# Mutating a nanobody against a BON domain-containing protein

The target, a bacterial BON domain-containing protein: MVVGGAAGGGYYVGKDQRSVGQISDDTAITARINSHYLRDPDIKSRDIDVDTYQGVVTLHGTVPSTQALGRAIAIAKATKGVKQVVSKLSVAPGQ

The starting nanobody: QVQLVESGGGLVQAGGSLRLSCAASGSTFGYIVRGWYRQAPGKQRELVATIEDDGDIEYADSVKGRFTISRDNAKNTVYLQMNSLKPEDTAVYYCRHGIIRGNRGYSYWGQGTQVTVSS

This is the structural model for those sequences.
Amino acid sequence: MVVGGAAGGGYYVGKDQRSVGQISDDTAITARINSHYLRDPDIKSRDIDVDTYQGVVTLHGTVPSTQALGRAIAIAKATKGVKQVVSKLSVAPGQ
Amino acid sequence: QVQLVESGGGLVQAGGSLRLSCAASGSTFGYIVRGWYRQAPGKQRELVATIEDDGDIEYADSVKGRFTISRDNAKNTVYLQMNSLKPEDTAVYYCRHGIIRGNRGYSYWGQGTQVTVSS
Repeated sequence: MVVGGAAGGGYYVGKDQRSVGQISDDTAITARINSHYLRDPDIKSRDIDVDTYQGVVTLHGTVPSTQALGRAIAIAKATKGVKQVVSKLSVAPGQ
Repeated sequence: QVQLVESGGGLVQAGGSLRLSCAASGSTFGYIVRGWYRQAPGKQRELVATIEDDGDIEYADSVKGRFTISRDNAKNTVYLQMNSLKPEDTAVYYCRHGIIRGNRGYSYWGQGTQVTVSS
């Protein structure tokens, strides 16, 4: 979300203070994590949103069990470039 | 929507070879992770091999050196060459296309093709 005003011949991205290089690195981390989720036969990657900001990965969504929760977090933590994982996943049986 | 059709399964003697094919139709926009998975009776489905758009390949340890994953982008098809087959390779083999769009990955599965290896 872009929120902000113009300043001295430039524009601010409201909450996003990253350089172009950092945005590129974070996008690659998101793609790597999603690739790992897609390889796993038991992770429903469509139910997990992977948002990376300055190497910090936030996982939103639902998983069907505590086993899946642990595995999704472990995969993200093990992915190249990840500095920290913040889980906002909830367990929703029947998914 | 992406539809996947597997072919090439069947009955083969131990030591033999089979080549599985999986043709995809429909929208494949995005970064694609293609793969083969298998499920033997009474067991959980396991990864066999994957290939990403960038050419990165992964194999299960149990098939390394015997199976080869490849693709033909013009035909939107992924292949699994299975050599030196063993009875323990008996399973239903499933093709999977994973498509990364934005912050999420989306999986599509084929119906499966039976591979039976007799001793």

The site spans helical target residues (T30, A31, N34, S35, L38, R39 and S45 to D47), P41 in a loop, and a strand from I48 to D51. At the outset, the binder's CDR2 surrounds target R39 with three acids, E52, D56 and E58, while CDR3 reaches from the helical surface to the strand. Numbering is sequential along each chain, with no antibody scheme applied.

Every structure and binding outcome here is computed, not measured. Each round mutates the parent sequence, meaning the best design so far.

## Round 1: position 52

Does E to V at position 52 enhance binding?

Result: Yes, predicted binding improves, and V52 joins the parent sequence.

Binder E52 hydrogen-bonds to target S35 and forms a salt bridge with R39, whereas valine only grazes them. With two other acids already serving R39, a third may cost more in repulsion and lost hydration than it returns.

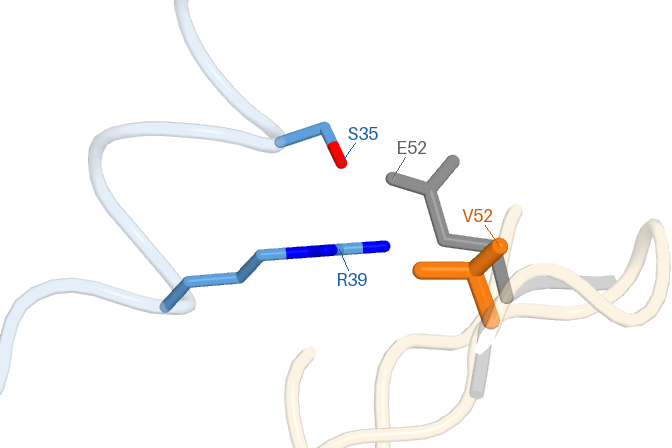
E to V at position 52 beside target S35 and R39, with the old side chain gray, the new one orange and target residues blue. Here and below, any dashes link polar atoms that lie close in one sampled model; a bond that most other predictions lack is treated as absent in the text.

## Round 2: positions 100 and 107

How do I to V at position 100 and S to D at position 107 alter recognition of the target?

Result: Predicted recognition improves, and both mutations carry forward.

The smaller V100 keeps its packing against target A31 and N34 but gives up S35 and L38, while binder Y31 picks up S35. S107 only brushes the target, but D107 makes a salt bridge and a backbone hydrogen bond with R46. That charge pairing looks helpful, though this round cannot separate the two mutations.

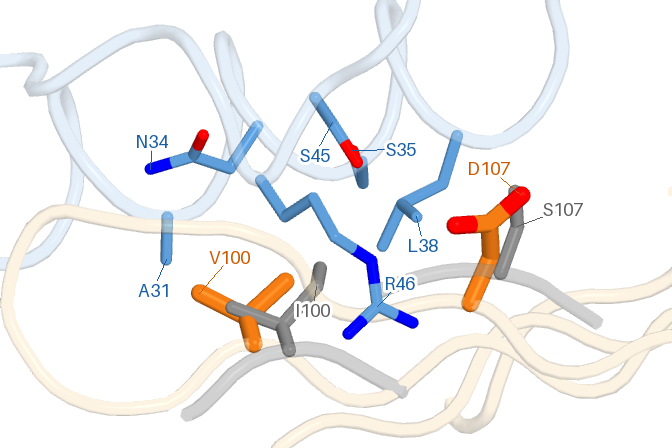
I to V at position 100 and S to D at position 107, with target A31, N34 and R46.

## Round 3: positions 56 and 104

True or false: D to E at position 56 with R to W at position 104 strengthens binding.

Result: False; predicted binding is far weaker, and the parent sequence stays.

D56 pairs with target R39, while R104 hydrogen-bonds to the R46 backbone and pairs with D49. The variant has no reliable pose. A longer acid could misalign the first pairing, and tryptophan cannot supply the charge for the second.

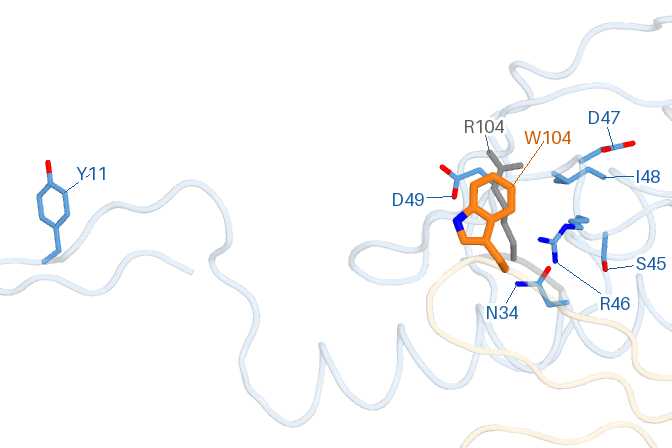
R to W at position 104, with target R46, I48 and D49.

## Round 4: positions 29 and 96

Does F to D at position 29 with R to M at position 96 improve binding?

Result: Yes, predicted binding improves, and both enter the parent sequence.

Neither residue at 29 touches the target consistently. R96 hydrogen-bonds to the backbone of target L38 and D40, whereas methionine just skims L38. Binder V52 now packs against R39, but Y37 loses its bond to target L38, and R104 its salt bridge to D49. Less positive charge may suit a site bearing two arginines, but the contacts do not explain the gain.

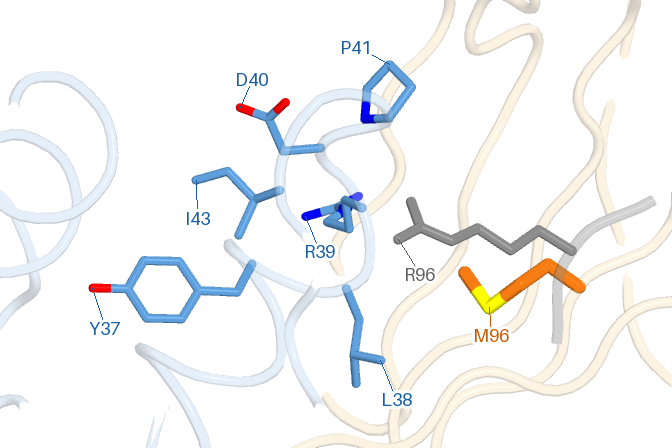
R to M at position 96, with target L38 and D40.

## Round 5: positions 33 and 58

What is the effect of V to T at position 33 with E to N at position 58?

Result: Unfavourable; predicted binding suffers, and both are dropped.

V33 rests against target S35 and R39, while threonine shifts to L38. Neutral N58 gives up E58's salt bridge and hardly reaches R39. Both loosen the hold on that arginine, a plausible cause of the decline.

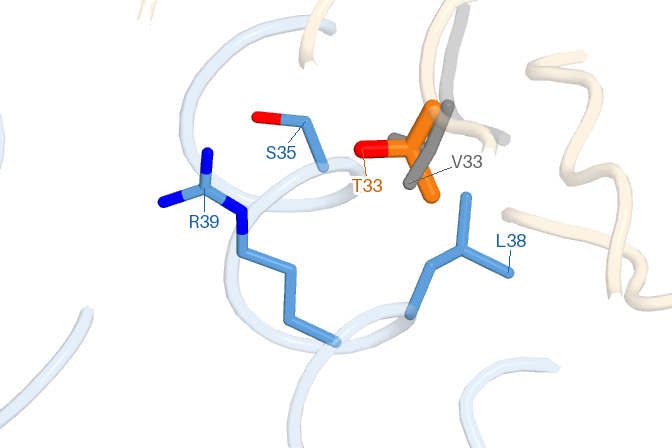
V to T at position 33, with target S35, L38 and R39.

## Round 6: positions 52 and 96

Does V to E at position 52 with M to R at position 96 leave affinity intact?

Result: No, predicted affinity drops, so V52 and M96 remain.

These reversions restore E52's salt bridge to target R39 and R96's bonds to the L38 and D40 backbone, though binder T50 loses its hydrogen bond to R39. As in round 1, added polar contacts may not repay the cost of burying charge.

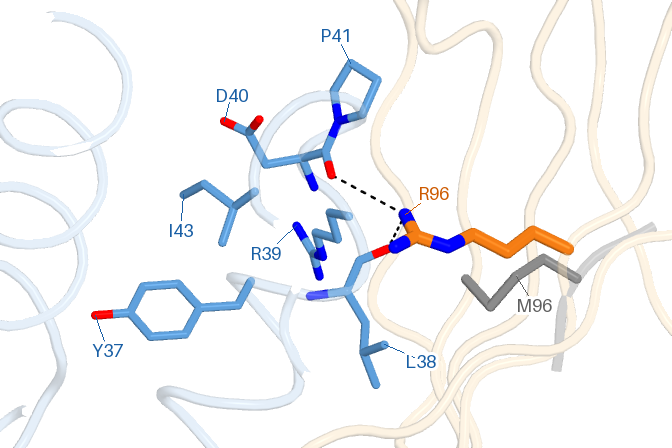
M to R at position 96, with target L38 and D40.

## Round 7: position 107

Does D to H at position 107 enhance binding?

Result: No, it reduces predicted binding, and D107 stays.

Histidine trades aspartate's bonds with target R46 for packing and a hydrogen bond at L38. The lost charge could matter, or the larger ring may fit awkwardly.

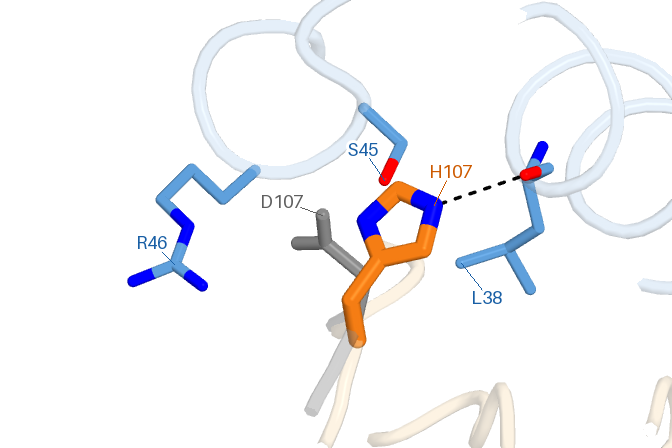
D to H at position 107, with target L38 and R46.

## Round 8: positions 57 and 98

How do I to L at position 57 and G to F at position 98 alter recognition?

Result: Predicted recognition worsens sharply, and neither is kept.

I57 lightly touches target R39, as G98 does L38. No convincing complex emerges for the variant. A ring in place of glycine could crowd the helix or reshape CDR3, though L57 may contribute.

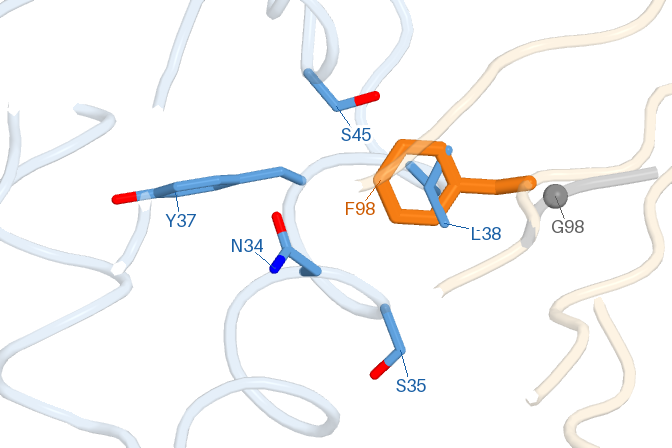
G to F at position 98, overlaid on the parent pose, with target N34, S35 and L38.

## Round 9: position 106

True or false: Y to F at position 106 strengthens binding.

Result: False; predicted binding is essentially unchanged, and Y106 stays.

Both rings pack against target R46, so the hydroxyl appears dispensable.

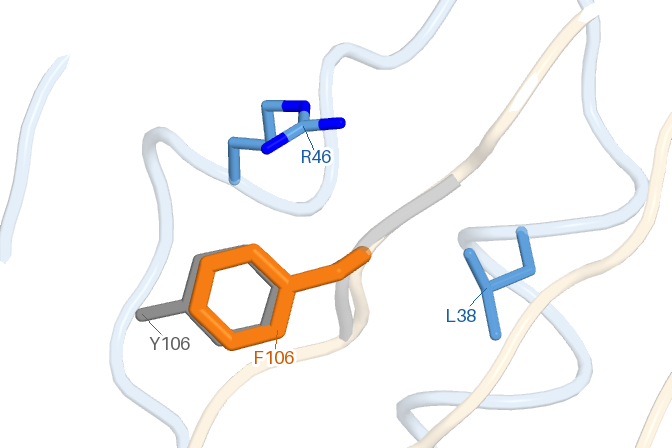
Y to F at position 106, with target L38 and R46.

## Round 10: position 99

Does I to G at position 99 improve binding?

Result: No, it makes predicted binding worse, so I99 remains.

Both residues make only glancing contact with target L38, which leaves the loss unexplained. Glycine may make CDR3 too flexible.

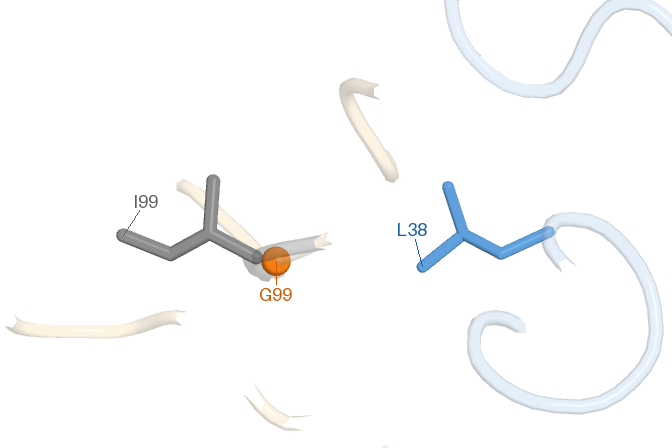
I to G at position 99, with target L38.

## Round 11: positions 98 and 100

What is the effect of G to I at position 98 with V to S at position 100?

Result: Strongly unfavourable; predicted binding falls steeply, and both are discarded.

The variant's placement is uncertain. Serine offers less nonpolar surface than V100 does to target A31 and N34, and isoleucine adds bulk beside L38. Round 8 also casts suspicion on enlarging G98, but neither round isolates it.

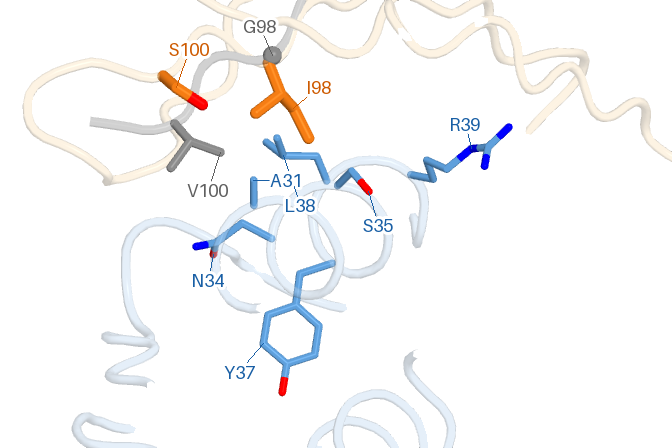
G to I at position 98 and V to S at position 100, overlaid on the parent pose, with target A31, N34 and L38.

## Round 12: positions 50 and 105

Does T to N at position 50 with G to E at position 105 leave affinity intact?

Result: No, predicted affinity plunges, and the parent sequence stands.

T50 packs against and hydrogen-bonds to target R39. G105 uses its backbone to bond with N34, S45 and R46, a close approach that probably leaves little room for glutamate. The variant finds no dependable pose, and either mutation could be responsible.

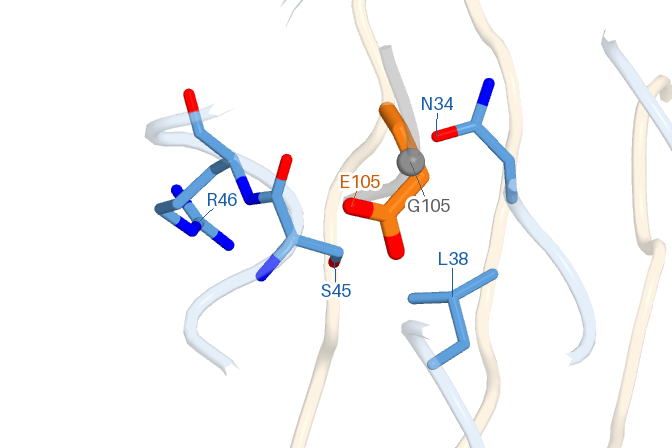
G to E at position 105, overlaid on the parent pose, with target N34, S45 and R46.

## Round 13: position 105

Does G to I at position 105 enhance binding?

Result: No, it greatly reduces predicted binding, and G105 stays.

This mutation alone leaves the pose unresolved. A branched side chain probably keeps the binder backbone from reaching target N34, S45 and R46.

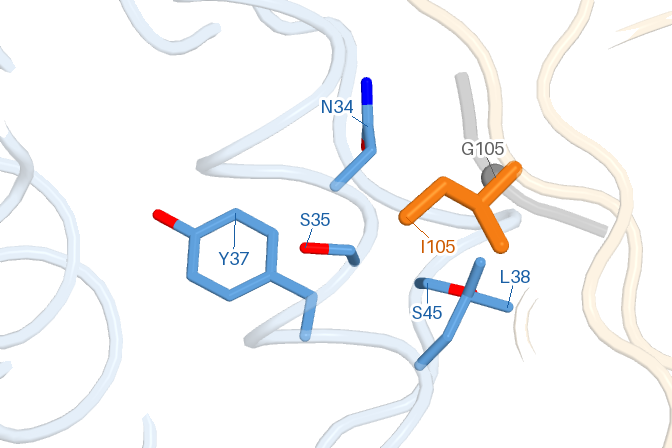
G to I at position 105, overlaid on the parent pose, with target N34, L38 and S45.

## Round 14: position 100

How does V to I at position 100 alter recognition?

Result: Predicted recognition is about the same, and V100 remains.

Both residues pack against target A31 and N34. The patch seems to accept either branched hydrophobe, so valine alone is unlikely to explain round 2.

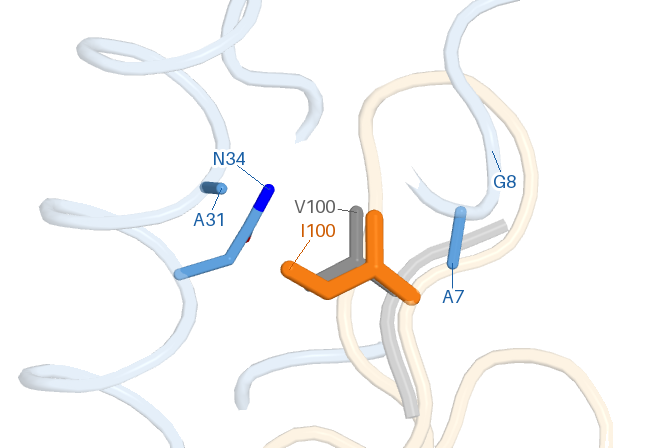
V to I at position 100, with target A31 and N34.

## Round 15: positions 50 and 106

True or false: T to S at position 50 with Y to N at position 106 strengthens binding.

Result: False; predicted binding gets much weaker, and neither carries forward.

Serine loses threonine's packing and hydrogen bond at target R39, and binder Y37 loses its bond to the R39 backbone. N106 still touches R46 and adds a hydrogen bond, but lacks a broad aromatic face. Either loss could outweigh the new bond.

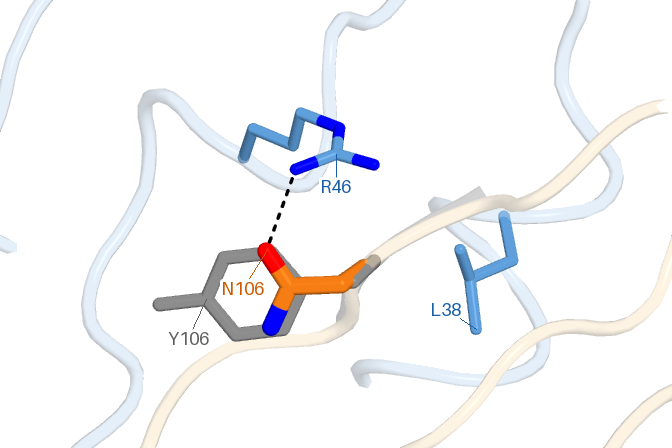
Y to N at position 106, with target L38 and R46.

## Round 16: position 103

Does N to Q at position 103 improve binding?

Result: No, it's predicted to be roughly neutral, so N103 stays.

The longer amide moves its hydrogen bond from target D49 to D51. Its backbone still bonds to N34 and V50, which may matter more than which acid it reaches.

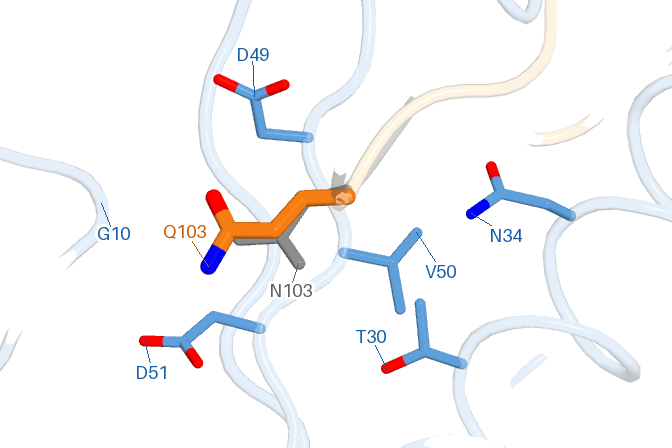
N to Q at position 103, with target N34, D49, V50 and D51.

## Round 17: position 107

What is the effect of D to S at position 107?

Result: Neutral; predicted binding hardly moves, and D107 is retained.

Serine gives up both bonds to target R46 and just brushes L38. The salt bridge therefore looks optional, and histidine's penalty in round 7 more likely reflects size or fit. Neither round 2 mutation proves essential when reversed alone.

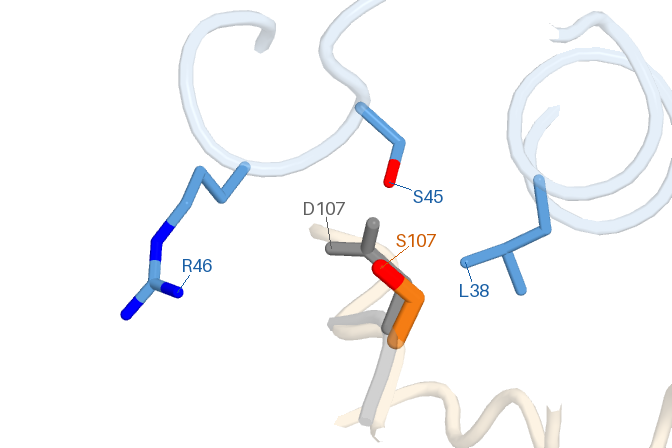
D to S at position 107, with target L38 and R46.

## Round 18: positions 103 and 104

Does N to S at position 103 with R to Y at position 104 leave affinity intact?

Result: No, predicted affinity drops, and both are set aside.

S103 keeps asparagine's hydrogen bonds but stops packing against target D49. Y104 lies against R46, I48 and D49, without arginine's bond to the R46 backbone or its positive charge beside the acid. Either change could explain the decline.

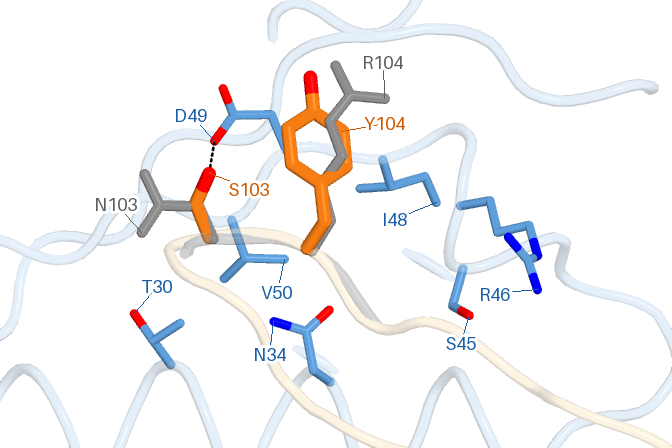
N to S at position 103 and R to Y at position 104, with target R46, I48, D49 and V50.

## Round 19: position 105

Does G to Q at position 105 enhance binding?

Result: No, predicted binding is far weaker, and glycine stays.

Again no credible pose replaces G105's backbone bonds to target N34, S45 and R46. Polar glutamine fares like nonpolar isoleucine, pointing to a need for space or for glycine's backbone geometry.

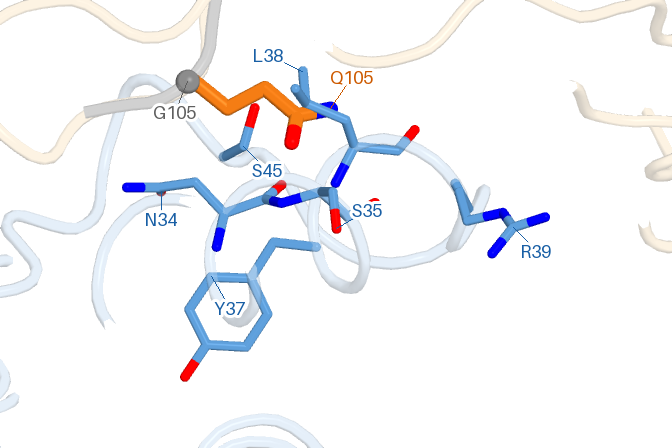
G to Q at position 105, overlaid on the parent pose, with target N34, L38 and S45.

## What this target wants

The best design is the round 4 variant, carrying D29, V52, M96, V100 and D107. It has a confidently modelled interface and far better predicted binding than the start.

Its sequence: QVQLVESGGGLVQAGGSLRLSCAASGSTDGYIVRGWYRQAPGKQRELVATIVDDGDIEYADSVKGRFTISRDNAKNTVYLQMNSLKPEDTAVYYCMHGIVRGNRGYDYWGQGTQVTVSS

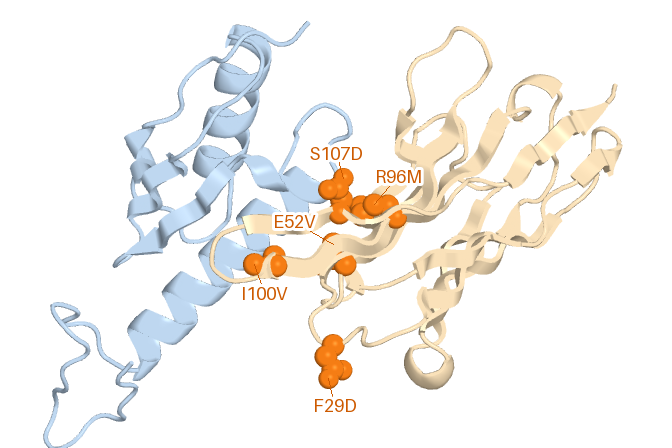
The whole final complex, with the target pale blue, the binder pale orange and side chains that differ from the start as orange spheres.

Around target R39, the predictions favor a mixed pocket: binder D56 and E58 for charge, T50 and Y37 for hydrogen bonds, and V33, L47 and V52 for packing. They prefer valine to a third acid at 52. M96 and D29 are favored as a pair, with their separate roles unresolved.

In CDR3, the predictions most clearly favor glycine at 105, its backbone close against target N34, S45 and R46. They accept valine or isoleucine at 100 against A31 and N34, either amide at 103 along the strand, either tyrosine or phenylalanine at 106 against R46, and aspartate or serine at 107. They disfavor bulk at 105, glycine at 99 and histidine at 107. On the weaker evidence of paired mutations, they also discourage enlarging G98, replacing T50 or swapping R104 for an aromatic.